User: How can a nanobody grip a largely helical surface that mixes small hydrophobic side chains with acids and lysines? It has to cover the greasy parts without burying unpaired charges. The target is a cyclic-phosphate processing Receiver domain-containing protein from Rikenellaceae, possibly just one domain of it.

Target sequence: MKTYKVLLDDYRNPEDVYYLTHDEVYLEQGWLVVRSFEELTANISGYYHRGAFPYLVSFDSAISTMHLSRDSGSVETFVEKTAVDCACWLAEYVAKYALELPEVRVHSSDDEAAKSILKVFDAFKEKK

Starting nanobody: QVQLQESGGGLVQAGGSLRLSCAASGSILSILIAGWYRQAPGKEREFVAGITRGGYTKYADSVKGRFTISRDNDTVYLQMNSLKPEDTAVYYCAALIVDPRRPDYADDYWGQGTQVTVSS

This is the structural model for those sequences.
Amino acid sequence: MKTYKVLLDDYRNPEDVYYLTHDEVYLEQGWLVVRSFEELTANISGYYHRGAFPYLVSFDSAISTMHLSRDSGSVETFVEKTAVDCACWLAEYVAKYALELPEVRVHSSDDEAAKSILKVFDAFKEKK
Amino acid sequence: QVQLQESGGGLVQAGGSLRLSCAASGSILSILIAGWYRQAPGKEREFVAGITRGGYTKYADSVKGRFTISRDNDTVYLQMNSLKPEDTAVYYCAALIVDPRRPDYADDYWGQGTQVTVSS
Repeated sequence: MKTYKVLLDDYRNPEDVYYLTHDEVYLEQGWLVVRSFEELTANISGYYHRGAFPYLVSFDSAISTMHLSRDSGSVETFVEKTAVDCACWLAEYVAKYALELPEVRVHSSDDEAAKSILKVFDAFKEKK
Repeated sequence: QVQLQESGGGLVQAGGSLRLSCAASGSILSILIAGWYRQAPGKEREFVAGITRGGYTKYADSVKGRFTISRDNDTVYLQMNSLKPEDTAVYYCAALIVDPRRPDYADDYWGQGTQVTVSS
């Protein structure tokens, strides 16, 4: 079911990503922008319960590092879920409900992080 | 460095059972996806079973209903029941792992393999 596209990015909008990538898909209508793991999971699952599922998801690789840890000096307690965690959640969700996997893209200049995200989806590929 | 170590292989009669284990060693690890693969002599490596961090499992058609993958913490298991001579192979553990100190990055790791031989 083709109803919308998702942009996972903690600060950019689709037009910003167009200027970085020159991919005209980011100029199209129908983007839902989510800024975190929590927003991704709540919106995709919420829309699925209303009969809609994305046909394209575009990932940023750097979405979730807590930048300020002032309470105890412990940065480790404030590390948010990452883009890799988002990829894992989406892949599991698709598999659990026997859905069609959306087209997956990564709009990141960090090639190693981009490969990490794509490896998650490769692990769910055809049994070989 | 992350290391995967398989155990539990061996010789078993057809219809028998074996349980393979794969232990991941390292400081602090996050196993995102783990699985078992096998390679018989003269054949390509093939997928057997996989399990995600959330507990979702997947099986090759040839082992469905006979094999069960499971995990706890840093260990992944493969329970193999109703074994057939065709199951004879070297079984490899593989995992996609994140080091929490580099949380945006995941790498693949493989064990050395353990021999499973099913006699008729």

Reply: All structures and binding effects here are predicted by evaluating modelled interfaces; nothing is measured. Numbering is sequential along each chain, without an antibody scheme. The binder starts with CDR1 against the target's Cys88, Val120, Ala123 and Phe124, CDR2 near its Asp85 and Glu92, and CDR3 along the stretch from Asp110 to Val120. Each swap changes the current lead, initially this starting nanobody.

User: What is your verdict on p.Pro103Tyr in CDR3: a help, a hindrance, or neither for binding?

Reply: A predicted hindrance. Both side chains only graze the target's Thr82, so the ring adds little. Elsewhere, binder Leu32 gains packing on target Val84, and binder Asp107 is no longer close to the like-charged target Glu112. Those changes don't explain the loss; proline may be shaping the loop.

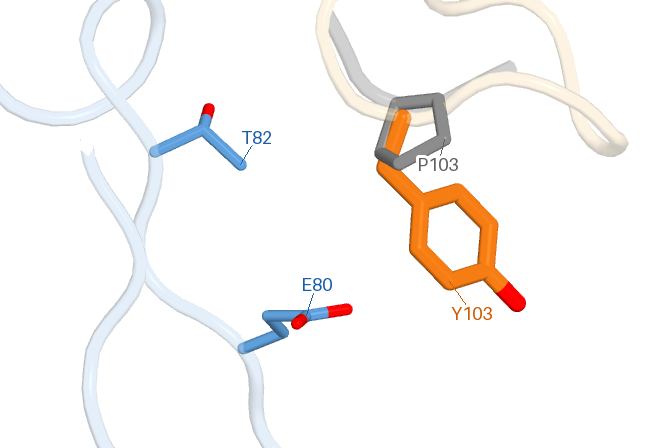
Position 103 with the old proline in gray, the new tyrosine in orange, and target Glu80 and Thr82 in blue. In every panel, a dashed line is a polar contact in that particular model; the text goes by what most predictions agree on, which may be fewer bonds.

User: Is the p.Pro103Asp variant a stronger binder?

Reply: No, it is predicted to be far weaker, with no reliable binding arrangement. Proline's contact with target Thr82 is marginal, so losing its backbone constraint may again matter, perhaps compounded by the added charge.

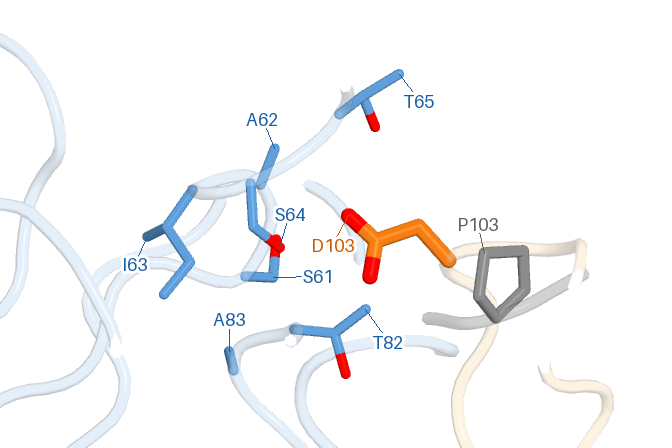
The p.Pro103Asp variant laid onto the earlier pose, near target Ser61 to Thr65, Thr82 and Ala83.

User: Verdict on the neighboring p.Asp104Asn?

Reply: Neutral in the prediction. Aspartate brushes the target's Ser61, Thr82, Val84, Ala113 and Ser116; asparagine does likewise and also skims Ala62. Binder Gly54 loses its backbone hydrogen bond to target Glu92. The charge at 104 seems dispensable, but the lead stays unchanged.

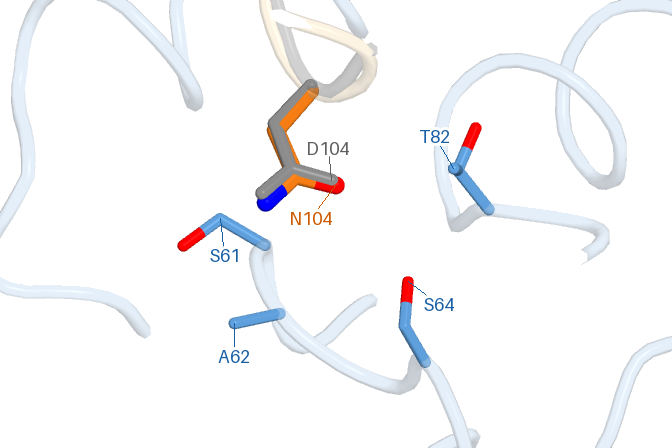
The p.Asp104Asn swap beside target Ser61, Ala62, Ser64 and Thr82.

User: If the current lead acquires p.Leu96Asn in CDR3, which way does binding move?

Reply: Sharply downward, most likely; the model cannot place this variant with confidence. Leucine rests against the target's Lys119 and Val120. A shorter, polar amide is probably a poor cover for valine and the hydrocarbon stem of lysine.

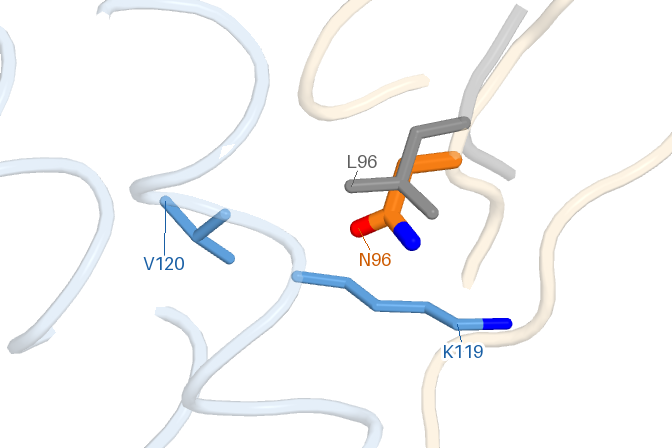
The p.Leu96Asn swap beside target Lys119 and Val120.

User: Would p.Ile33Tyr in CDR1 compromise the hold on the target?

Reply: Unlikely; the hold is predicted to tighten, and this variant becomes the current lead. Isoleucine packs against the target's Val120, Ala123 and Phe124, whereas tyrosine keeps only Ala123. The contacts don't explain the gain, though a broad ring may cover this patch well.

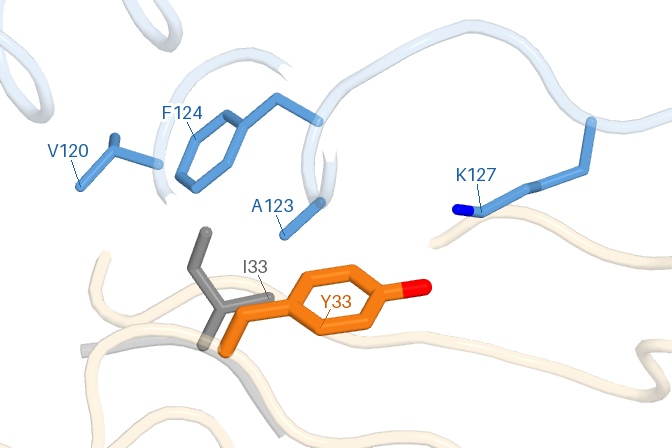
The p.Ile33Tyr swap among target Val120, Ala123, Phe124 and Lys127.

User: Does p.Tyr105Leu in CDR3 help, hinder, or do neither?

Reply: It hinders predicted binding. Tyrosine hydrogen-bonds to the target's Asp110 and lies against Asp110, Glu112 and Ala113; leucine retains only the packing on the latter two. Binder Arg102 loses its salt bridge to target Glu112, binder Ala106 stops packing on target Ser116, and binder Asp104 sits near the like-charged target Asp110. A new backbone hydrogen bond from binder Arg53 to target Glu92 apparently cannot compensate.

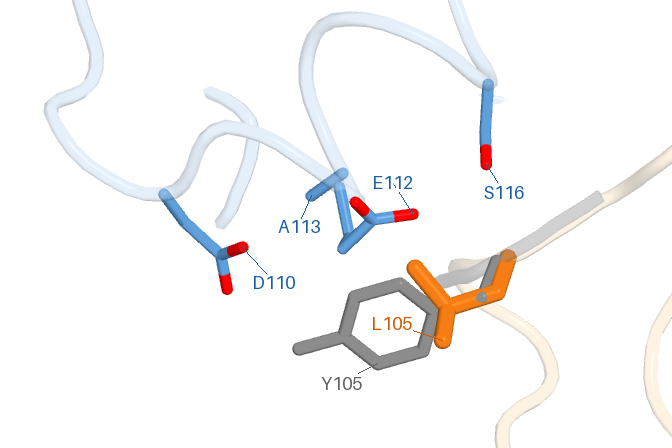
The p.Tyr105Leu swap beside target Asp110, Glu112, Ala113 and Ser116.

User: Does p.Lys58Asn in CDR2 make a stronger binder?

Reply: Yes, stronger in the model, so it joins Tyr33 in the current lead. In the preceding lead, lysine only skims the target's Lys125, Glu126 and Lys127; asparagine skims the last two. Binder Tyr33 also gains packing on target Phe124. Removing a positive charge beside this lysine-rich tail may ease repulsion.

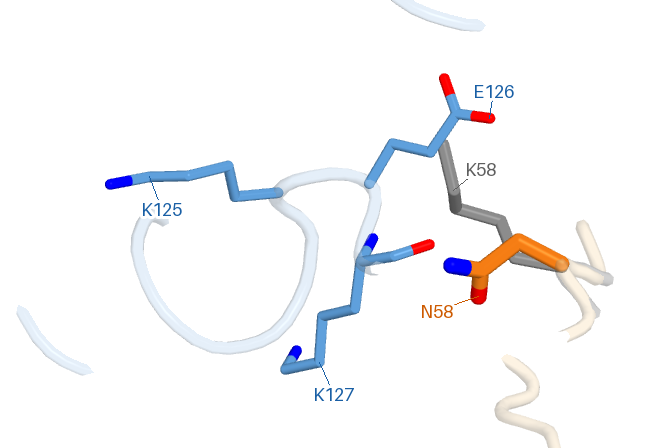
The p.Lys58Asn swap near target Lys125, Glu126 and Lys127.

User: Verdict on p.Gly54Tyr, also in CDR2?

Reply: Detrimental, by prediction. Glycine's backbone hydrogen-bonds to the target's Glu92. Tyrosine trades that bond for packing against target Cys88 and Glu92. Glycine allows backbone angles that other residues find costly, so the ring may distort this turn.

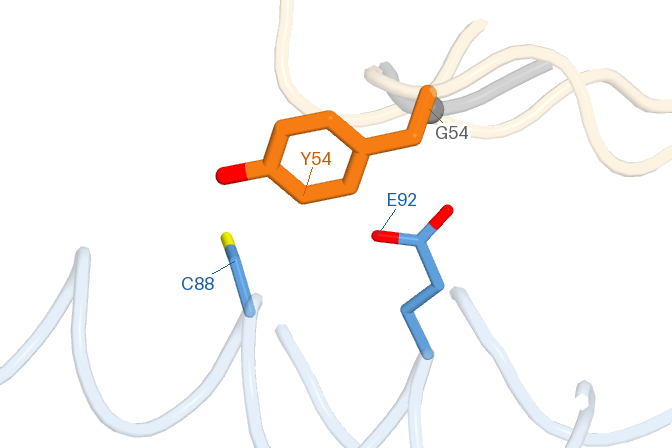
The p.Gly54Tyr swap beside target Cys88 and Glu92.

User: Suppose the current lead takes on p.Tyr56Arg in CDR2. Where does binding go?

Reply: Upward, most likely, and the swap is kept. Tyrosine at this stage leans on the target's Lys96. Arginine instead packs against target Glu92 and Ala95, forms a salt bridge with Glu92 and hydrogen-bonds to the backbone of Phe124. Its long, positive side chain plausibly suits both the acid and a backbone carbonyl. That seems to outweigh the losses: binder Gly54's hydrogen bond to target Glu92, and the packing of binder Arg53 and Ala106 on target Cys88 and Ser116, respectively.

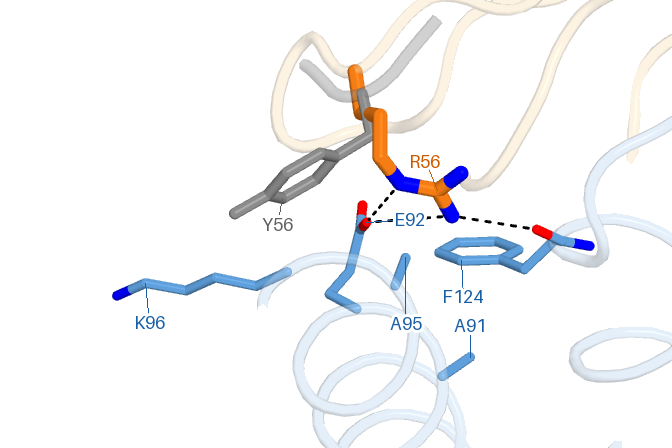
The p.Tyr56Arg swap among target Ala91, Glu92, Ala95, Lys96 and Phe124.

User: Is p.Arg102Glu in CDR3 likely to loosen the grip?

Reply: Yes, severely, in the prediction, and no trustworthy pose emerges. Arginine forms a salt bridge with the target's Glu112. Reversing the charge presumably replaces that attraction with repulsion.

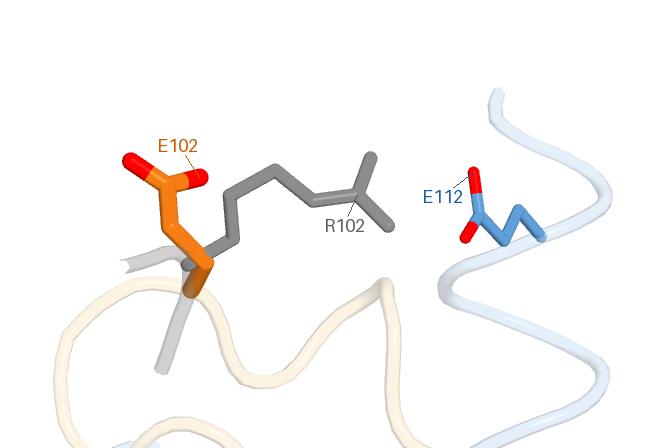
The p.Arg102Glu variant laid onto the earlier pose, with target Glu112.

User: With Asn58 and Arg56 now in the binder, is p.Tyr105Leu a help, a hindrance, or neither?

Reply: A large predicted hindrance. Tyrosine's hydrogen bond to target Asp110 and its packing on Asp110, Glu112 and Ala113 give way to no consistent contact. The binder shifts, and its Arg102 again loses target Glu112. Both backgrounds suggest that the tyrosine helps brace that salt bridge.

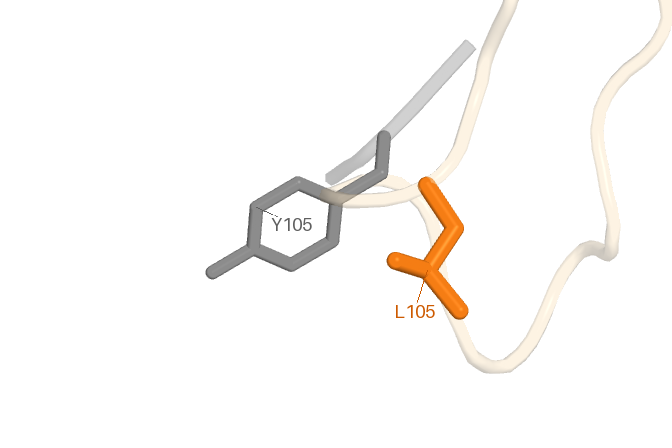
The p.Tyr105Leu swap with the old binder laid onto the new pose, and no target residue close enough to draw.

User: Is the p.Asn58Glu variant a stronger binder?

Reply: No, it is expected to bind about as well, so Asn58 stays. In the current lead, asparagine packs against the target's Glu126 and Lys127 and hydrogen-bonds to the Lys127 backbone. Glutamate preserves all this, and binder Ala106 regains packing on target Ser116. The new charge lies near target Glu126, but the tail's lysines may offset that repulsion.

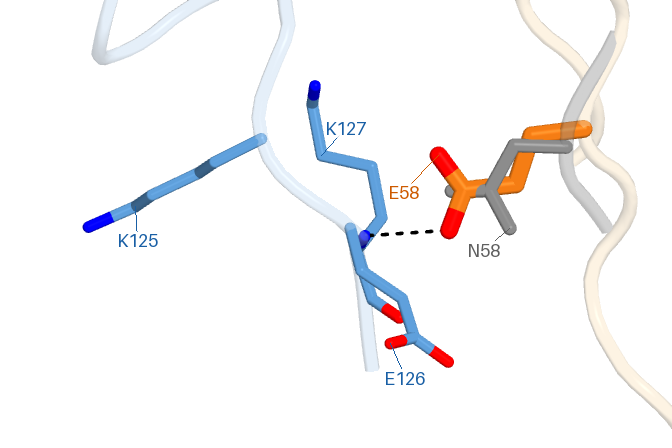
The p.Asn58Glu swap beside target Lys125, Glu126 and Lys127.

User: Verdict on p.Tyr105Asp?

Reply: Strongly detrimental in the model, which finds no dependable pose. Aspartate lacks tyrosine's reach and packing surface, and would bring negative charge toward the target's Asp110 and Glu112. Together with leucine, it suggests that this spot favors a ring bearing a hydrogen-bond donor.

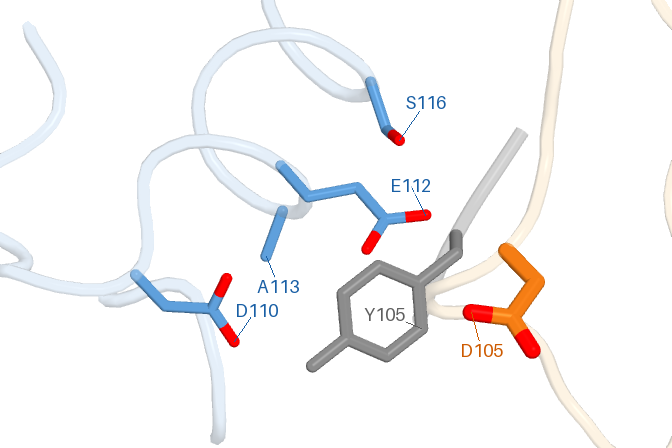
The p.Tyr105Asp variant laid onto the earlier pose, near target Asp110, Glu112, Ala113 and Ser116.

User: If the current lead acquires p.Ile28Asn in CDR1, which direction does binding move?

Reply: Probably nowhere; the prediction stays about flat and the swap is not kept. Neither residue makes lasting contact with the target, which likely explains the tolerance for a polar replacement.

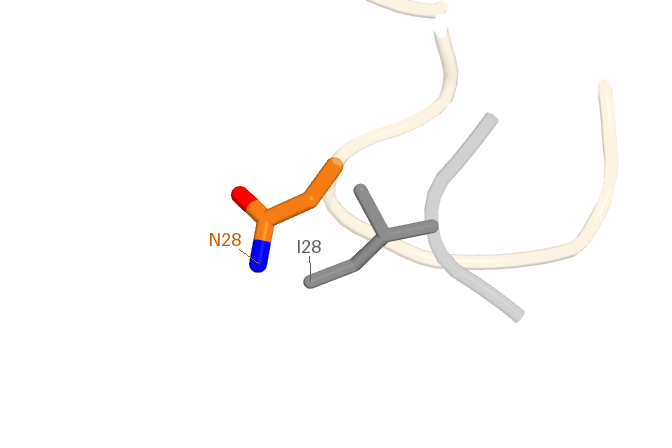
The p.Ile28Asn swap, with no target residue close enough to draw.

User: Would p.Tyr33Val compromise the hold?

Reply: Yes, it is predicted to weaken it greatly. Tyrosine now packs against the target's Ala123 and Phe124 and hydrogen-bonds to Lys127; valine makes no stable contact. As the pose shifts, binder Arg56 loses its bonds to target Glu92 and Phe124, and binder Asn58 stops packing on target Glu126. Valine may be too short for a patch that the starting isoleucine reaches and tyrosine serves better.

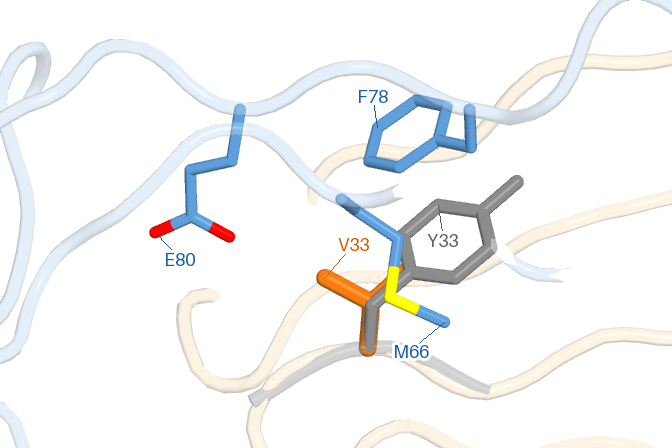
The p.Tyr33Val swap with the old binder laid onto the new pose, near target Met66, Phe78 and Glu80.

User: What about p.Ala106Phe in CDR3: help, hindrance, or neither?

Reply: A major hindrance, as computed, leaving the pose uncertain. Alanine's backbone hydrogen-bonds to the target's Ser116. A bulky ring may not fit where the loop runs so close to the helix.

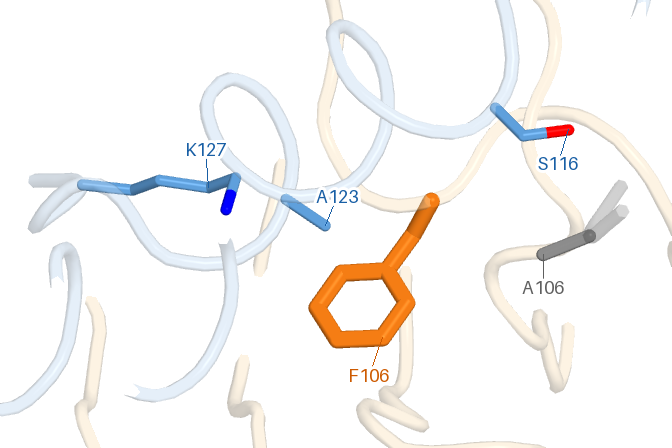
The p.Ala106Phe variant laid onto the earlier pose, with target Ser116, Ala123 and Lys127.

User: Does p.Asp107Phe, next along the loop, give a stronger binder?

Reply: No, predicted binding is far weaker, without a convincing pose. Aspartate forms a salt bridge with the target's Lys119. Phenylalanine cannot replace that pairing, and its bulk probably fits poorly among the charged side chains.

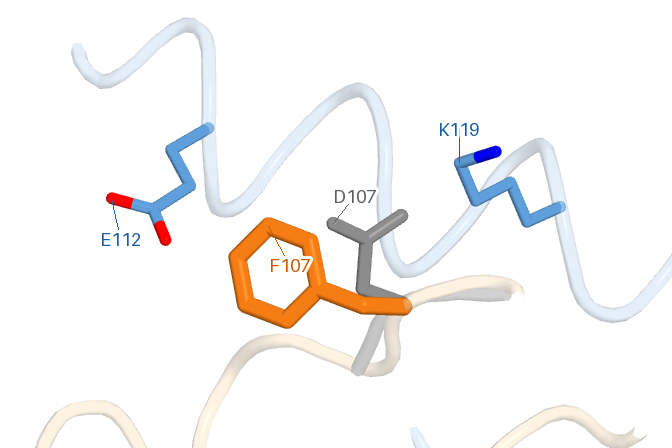
The p.Asp107Phe variant laid onto the earlier pose, with target Glu112 and Lys119.

User: Which design comes out best overall?

Reply: The one carrying p.Ile33Tyr, p.Lys58Asn and p.Tyr56Arg. It is predicted to bind far better than the start, with a confidently modelled interface.

Final nanobody: QVQLQESGGGLVQAGGSLRLSCAASGSILSILYAGWYRQAPGKEREFVAGITRGGRTNYADSVKGRFTISRDNDTVYLQMNSLKPEDTAVYYCAALIVDPRRPDYADDYWGQGTQVTVSS

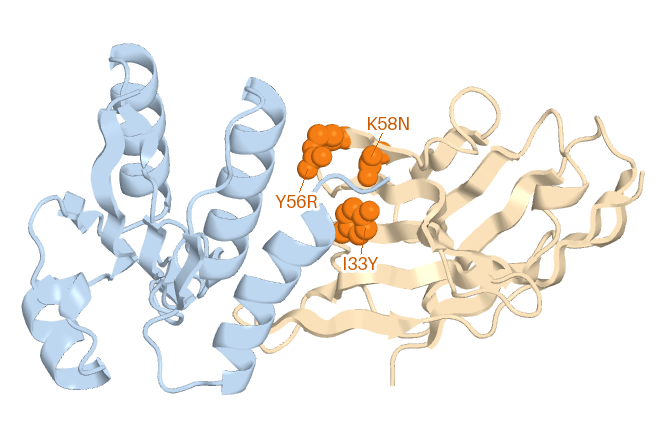
The whole final complex, with the target pale blue, the binder pale orange and the changed side chains as orange spheres.

User: So what does this target want from a binder?

Reply: The predictions favor hydrophobic cover bordered by matched charges. In CDR1 and CDR2, they favor tyrosine at 33 against target Ala123, Phe124 and Lys127, arginine at 56 for target Glu92, glycine at 54, and asparagine or glutamate over lysine at 58.

In CDR3, they favor hydrophobic Leu96 over target Lys119 and Val120, positive Arg102 for target Glu112, Tyr105 for target Asp110, small Ala106 by target Ser116, and acidic Asp107 for target Lys119, with Pro103 perhaps shaping the loop.

Binder Leu32, Phe47, Thr52, Arg53 and Asp108 also make contacts but are untested, while positions 28 and 104 tolerate asparagine. The models argue against acids at 102, 103 or 105, bulky rings at 54, 103, 106 or 107, a polar amide at 96, and shrinking either contact tyrosine.